A helical minibinder against an MmcQ/YjbR family protein

The target is a bacterial DNA-binding protein of the MmcQ/YjbR family, and the binder is a helical protein of 91 residues.

Target sequence: MRRRRRITLAAVRRLALALPEAVERSHFDVPDFRVRNKIFAALPDGDRAVVVKTDPANAEALVSWDGIAFWNEWRGRWLGVRLDRVSLPVLRDLLSDAWRLVAPKKLTAVLRESGPRAPPNKRLKLAARVD

Starting binder: MSEERREELIDLVRDELERELEEIDVDDFEDDDAILDDLYDAAKAIAEDAQDDDEDDDDEFDEDVLETLFDIVAIYYMAVRFRRRRRRRRR

Structure prediction before any mutation:
């Protein structure tokens, strides 16, 4: 019988560093992930949580949907994400969206698909199933 | 701004942030945004003072450096808050 597994730091790093030109840095022993020196994600609570750049409307929607898995920081500029409460596909989408918010427009054109991505709450519903 | 200058600014801001956060004795987590605003102002003042020494002809402050400093400030504050939250539960 499998329990829900916590997403590992290795998995977070793999997903974040797969994004174009993403690099890992550290200040105060807190790892962060950057593109062109702009931070899109960080690990301020060890292997328990990741914080990702977001916008206030998205932060509010996710926190309302699952206030245990998500919380907002600094008026919704950052979204906190518990690594034991989300799936890998959801985390990947959140990291990609965060990267897109801070990356230069020319670089986002390389990753961009036709039209916007599906809203996170649709993806969360599809990915958040009981095992 | 040169990479060496940028790292010097980050070090200056780090030292000030460590000093300021060591002085927070109470659990004021309900007012996180106000604390972050104050830390932001301190980081900005340090960065502006350092820039005035080197670049008189470029009046525009380097917004990318400021943005990264602000993000470092916020992330470090979150880390301190999580650490103190865990210590409080152990009491």
């Amino acid at each position: 019988m499998r329990r829900r597994r916590r997403i590992t730091l290795a998995a977070v790093r793999r997903l974040a560093l797969a994004l174009p030109e993403a690099v890992e840095r550290s200040h105060f022993d807190v790892p962060d992930f950057r593109v062109r020196n702009k931070i899109f994600a960080a690990l301020p609570d060890g292997d328990r949580a990741v914080v990702v750049k977001t916008d206030p409307a998205n932060a509010e929607a996710l926190v309302s949907w699952d206030g245990i898995a998500f919380w907002n920081e600094w008026r919704g500029r950052w979204l906190g994400v518990r690594l034991d409460r989300v799936s890998l596909p959801v985390l990947r989408d959140l990291l990609s969206d965060a990267w897109r918010l801070v990356a230069p427009k020319k670089l986002t054109a390389v990753l961009r698909e036709s039209g916007p991505r599906a809203p996170p709450n649709k993806r969360l519903k599809l990915a958040a199933r009981v095992d | 701004m040169s990479e060496e200058r940028r790292e010097e600014l980050i070090d200056l801001v780090r030292d000030e942030l460590e000093r300021e956060l060591e002085e927070i004795d109470v659990d004021d987590f309900e007012d996180d945004d106000a604390i972050l605003d104050d830390l932001y102002d301190a980081a900005k003042a340090i960065a502006e003072d350092a820039q005035d020494d080197d670049e008189d002809d470029d009046d525009e402050f380097d917004e990318d450096v400021l943005e990264t400093l602000f993000d470092i400030v916020a992330i470090y504050y979150m880390a301190v808050r999580f650490r103190r939250r865990r210590r409080r539960r152990r009491r």

The site spans strands and neighbouring loops of the target. It presents aromatic side chains (H27, F28, W71, W74, W78), small nonpolar ones (V30, I39, A42, P44, V51), and charged groups (K38, D45, R48, K53, E73, R75, R77). The binder meets it mainly through helix 3, flanked by helices 1 and 2.

All structures and effects on binding here are computed predictions, plausible but unmeasured. Each trial mutates the binder and is compared with the parent, the best design so far.

1. F82Y, in helix 3, is predicted to be harmless. Tyrosine keeps the phenylalanine's packing against target P44, D45 and W71 and adds hydrogen bonds to W71 and E73. These bring no clear advantage, perhaps because they replace bonds to water. The parent is unchanged.

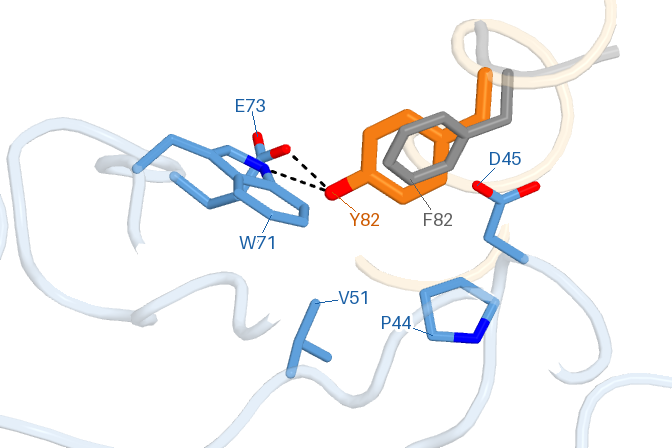
F82Y beside target P44, D45, V51, W71 and E73, with the old side chain gray, the new one orange and target residues blue. Each close-up shows one of several predicted models, with close polar atoms joined by dashes; the text goes by what most predictions agree on, which may be fewer bonds.

2. The helix 3 mutation Y76A is predicted to be helpful. Alanine still touches target F28, so the large ring appears unnecessary. Elsewhere, binder A74 gains contact with target W78 as binder I75 loses it, and binder D33 trades its salt bridge to target R75 for a hydrogen bond to the W74 backbone. The smaller residue may let the helix settle more comfortably. This design becomes the parent.

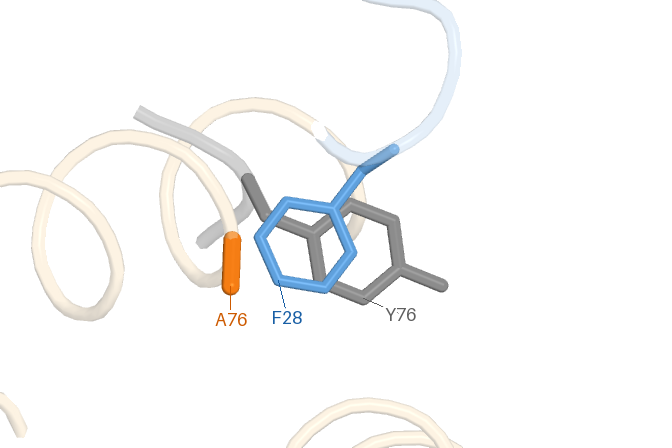
Y76A with target F28.

3. D71W, midway along helix 3, is predicted to be very harmful. The aspartate touches target I39 and forms a salt bridge with K53. Tryptophan packs against I39, K53 and W78 but cannot balance the lysine's charge. Binder E67 takes up the bridge, evidently without making good the loss, and binder D33 loses contacts with target W74 and R75. The mutation is discarded.

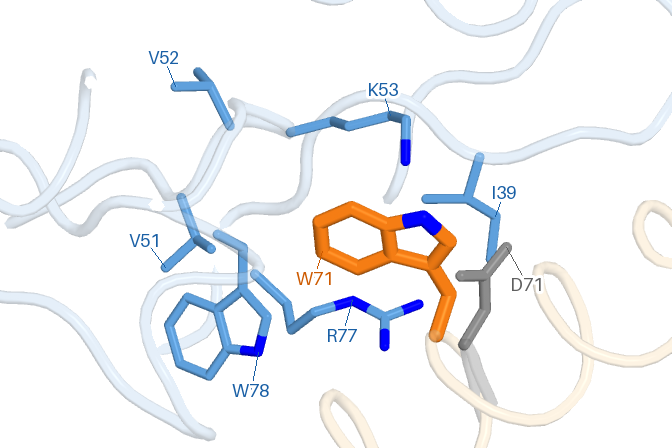
D71W among target I39, V51, V52, K53, R77 and W78.

4. Together, D33G in helix 2 and E67K in helix 3 are predicted to be harmful. Glycine gives up the aspartate's packing and hydrogen bonds at target W74 and R75, while the charge reversal removes a salt bridge to target K38. Binder D37 also lets go of W74 and R75. Either mutation could be responsible, as each removes an acid facing a basic region, and neither is kept.

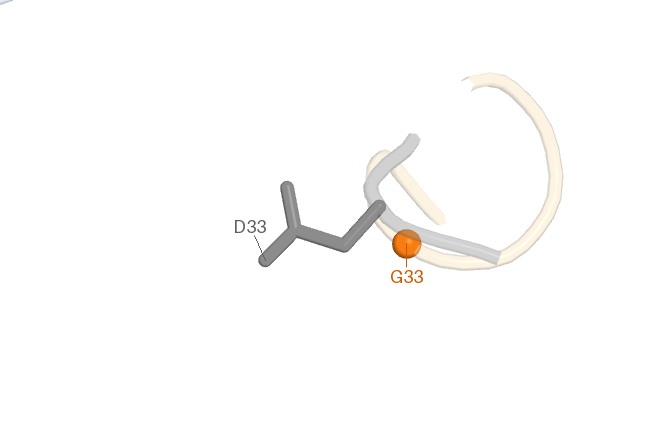
D33G, with the old binder laid onto the new pose and no target residue near enough to draw.

5. For F70K, in helix 3, the predicted effect is neutral. The phenylalanine lies against target W74, R77 and W78; lysine retains W74 and R77 but brings positive charge close to the arginine. New salt bridges from binder E67 and D71 to R77 may offset this. The ring seems dispensable, though the parent stays as it is.

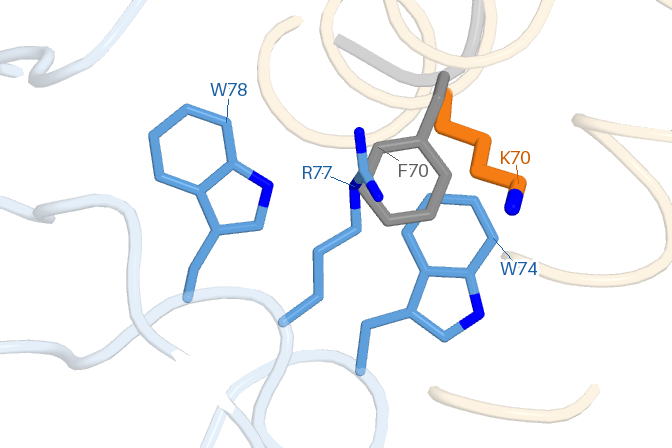
F70K beside target W74, R77 and W78.

6. I75K with R83P, both in helix 3, is predicted to be severely harmful. No reliable bound arrangement emerges, so new contacts cannot be read. In the parent, I75 rests on target V30, I39 and A42, while R83 only grazes target F28. A charge on that nonpolar patch and a helix-breaking proline are both plausible causes. The pair is dropped.

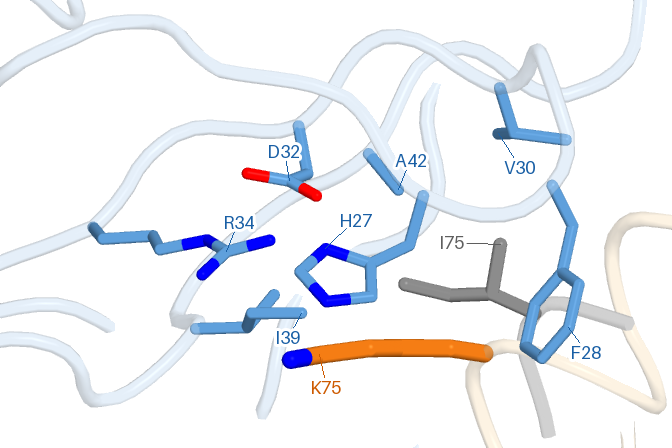
I75K with target H27, F28, V30, D32, R34, I39 and A42.

7. The helix 3 pair E67H and F82L is predicted to be harmful. Histidine loses the glutamate's salt bridge to target K38 and finds no lasting partner. Leucine still meets target P44 and D45 but no longer reaches W71. Lost charge pairing and lost aromatic packing may each contribute, and the parent is retained.

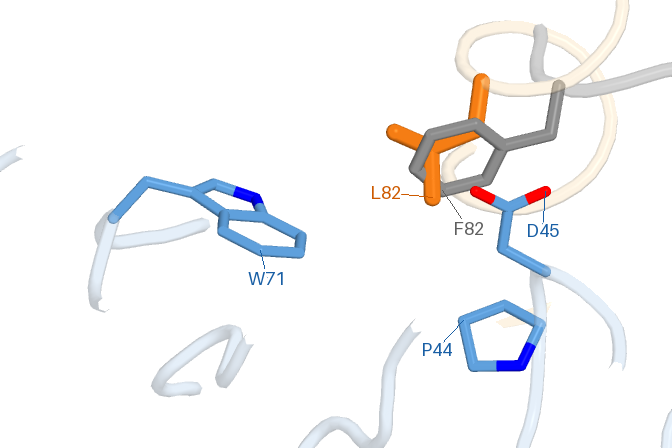
F82L near target P44, D45 and W71.

8. A harmful effect is predicted for A76S with F82M, both in helix 3. Serine still touches target F28, and methionine keeps the ring's partners, target P44, D45 and W71, so these contacts do not explain the result. Serine's weaker preference for helices or methionine's flexibility might matter, as might binder V73 and A74 losing target W74 and W78, respectively. Neither mutation is carried forward.

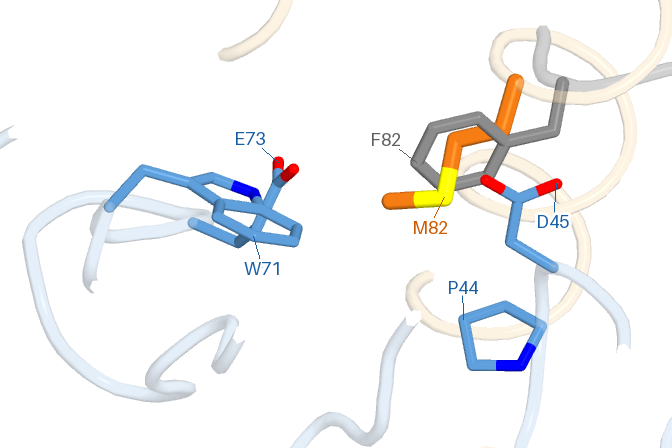
F82M with target P44, D45, W71 and E73.

9. D37S in helix 2, combined with F70Y and A74V in helix 3, is predicted to be harmful. Serine loses the aspartate's hydrogen bond to target W74 and its salt bridge to R75. Tyrosine keeps target W74 and R77 but not W78, while valine touches W74 and W78 as alanine does. Binder D33 also loses its hold on W74. Weaker anchoring of helix 2 is a reasonable, unproven explanation, and the set is discarded.

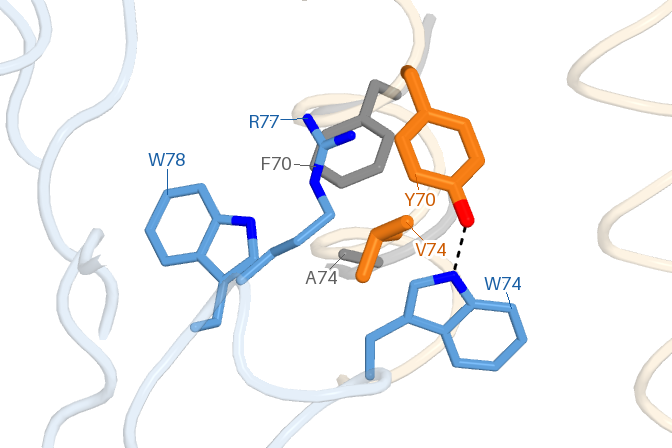
F70Y and A74V beside target W74, R77 and W78.

10. Three helix 3 mutations, D64T, F70M and R86K, are together predicted to be harmful. Threonine gives up the salt bridge to target K38, as does neighbouring binder E67. Methionine keeps only target W74, adding a backbone hydrogen bond. Lysine, although positive, fails to preserve the arginine's bridge to target D45. The lost charge pairs at either end of the helix may account for the result. The parent stands.

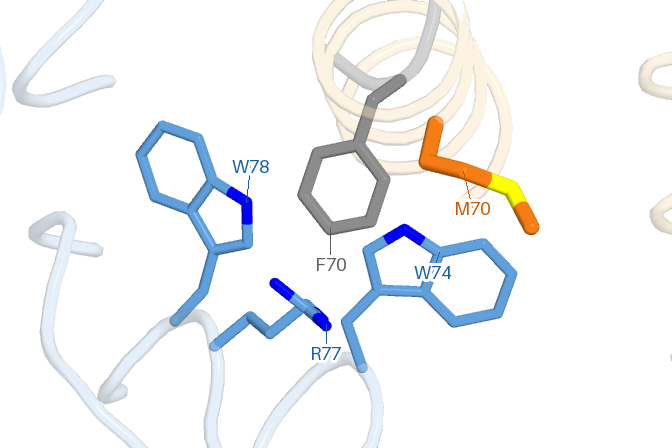
F70M with target W74, R77 and W78.

11. The prediction for R14M in helix 1 with D71F in helix 3 is strongly harmful. Methionine preserves the arginine's packing on target H27 and F28. Phenylalanine contacts target I39 and W78 but sacrifices the salt bridge to K53. By analogy with trial 3, the ring at binder position 71 is the likelier cause. Both mutations are set aside.

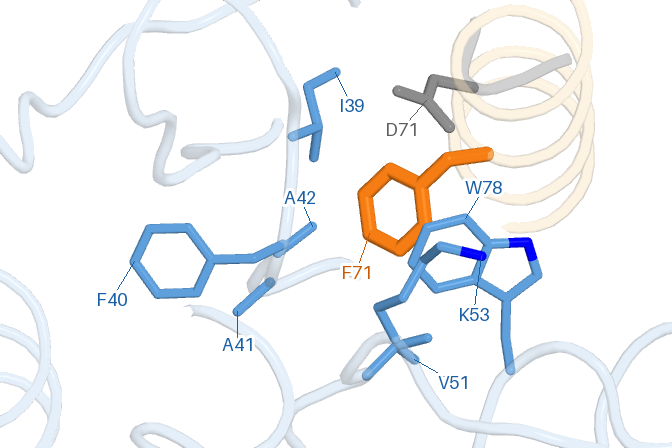
D71F among target I39, F40, A41, A42, V51, K53 and W78.

12. R81Y and R86Q, late in helix 3, are predicted to be very harmful as a pair. The arginines bridge to target E73 and D45, respectively, whereas tyrosine has no stable partner and glutamine merely brushes target R48. The binder shifts, and its D33 and D37 lose contacts with target W74. The arginines probably help hold the binder in register, and both are retained.

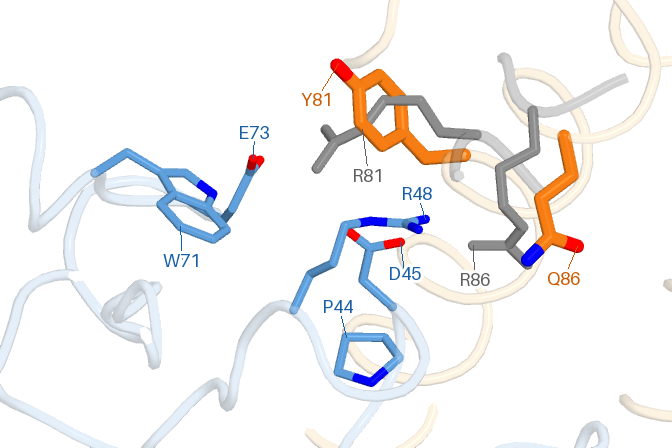
R81Y and R86Q with target P44, D45, R48, W71 and E73.

13. Combining R14Q, L36I and D71W, one in each helix, is predicted to be highly harmful. Glutamine keeps target H27 and hydrogen-bonds to R34 but leaves F28. Isoleucine loses the leucine's contact with target W74. Tryptophan again replaces the bridge to target K53 with packing, and the binder moves. D71W could suffice to explain this, given trial 3, so little can be inferred about the others. None is kept.

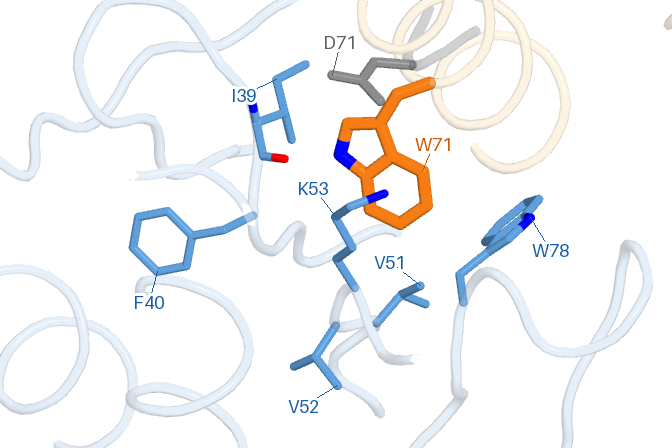
D71W beside target I39, F40, V51, V52, K53 and W78.

14. R14K in helix 1 with I75L in helix 3 is predicted to be helpful. Lysine maintains packing on target H27 and F28 and adds a hydrogen bond to H27. Leucine keeps target A42 and exchanges V30 and I39 for H27. A better fit around this histidine may underlie the gain, though the credit cannot be divided. Both mutations enter the parent.

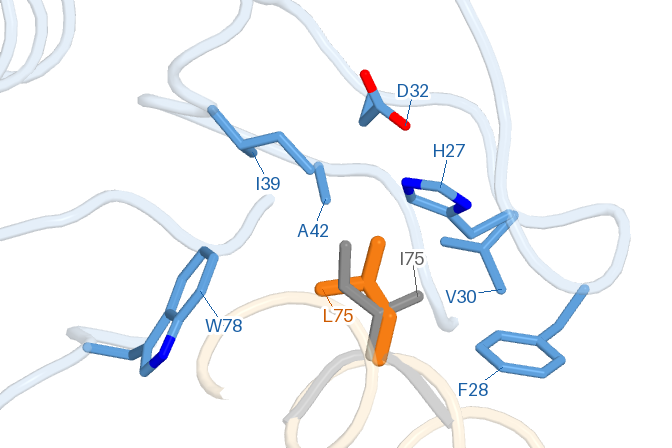
I75L among target H27, F28, V30, D32, I39, A42 and W78.

15. S2T near the N terminus, L17I in helix 1 and F70A in helix 3 are jointly predicted to be helpful. Binder positions 2 and 17 make no steady target contact before or after. The phenylalanine touches target K53, W74, R77 and W78, whereas alanine touches only W74. Meanwhile, binder E67 gains a salt bridge to K53, D71 packs on W78, and D33 bridges to target R75. Removing the ring may make room for its acidic neighbours, although F70A is not tested alone. All three are carried forward.

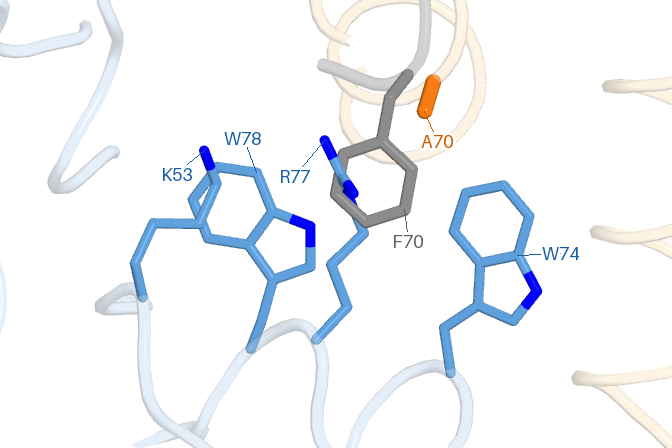
F70A with target K53, W74, R77 and W78.

16. E18S in helix 1 with A79K in helix 3 is predicted to be harmless. Serine keeps little of the glutamate's packing on target F28. Where alanine skims target V30 and P44, lysine packs on V30 and hydrogen-bonds to the F28 backbone. The effects may cancel, or both may be small, and the parent is unchanged.

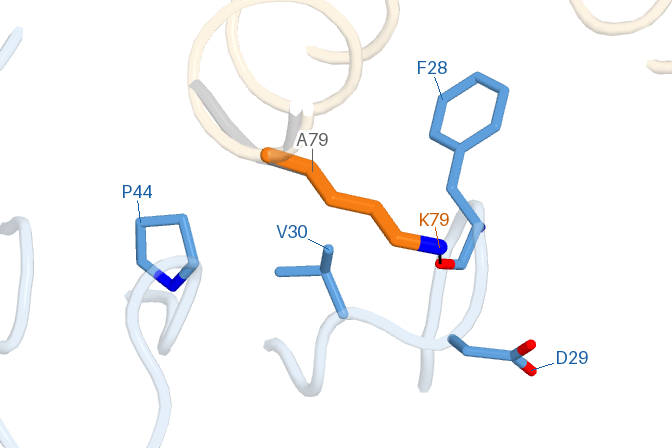
A79K near target F28, D29, V30 and P44.

The best design comes from trial 15 and carries S2T, R14K, L17I, F70A, I75L and Y76A. It is predicted to be a large improvement on the start, with a confidently modelled interface.

Final binder: MTEERREELIDLVKDEIERELEEIDVDDFEDDDAILDDLYDAAKAIAEDAQDDDEDDDDEFDEDVLETLADIVALAYMAVRFRRRRRRRRR

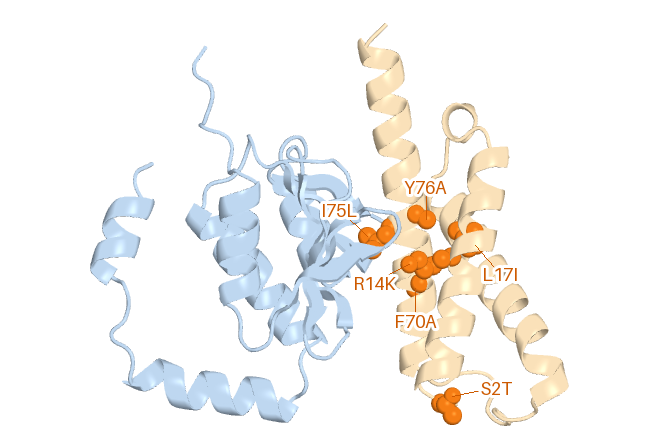
The final complex, with the target pale blue, the binder pale orange and side chains that differ from the start shown as orange spheres.

Against this target, the predictions favor a compact nonpolar face on helix 3, held in place by complementary charges. Binder D71, paired with target K53 and R77, has the clearest support. Results from combined mutations also favor acids at binder 64 and 67 facing target K38, acids at 33 and 37 beside target W74 and R75, and arginines at 81 and 86 facing target E73 and D45.

Between these anchors, the favored binder residues are alanine at 76 against target F28, leucine at 75 with lysine at 14 around target H27, and an aromatic ring at 82 over target P44 and W71. Binder position 70, beside target W74, needs no ring and is alanine in the best design. The predictions argue against aromatic residues at binder 71, against giving up the flanking salt bridges, and against lysine at 75 combined with proline late in helix 3.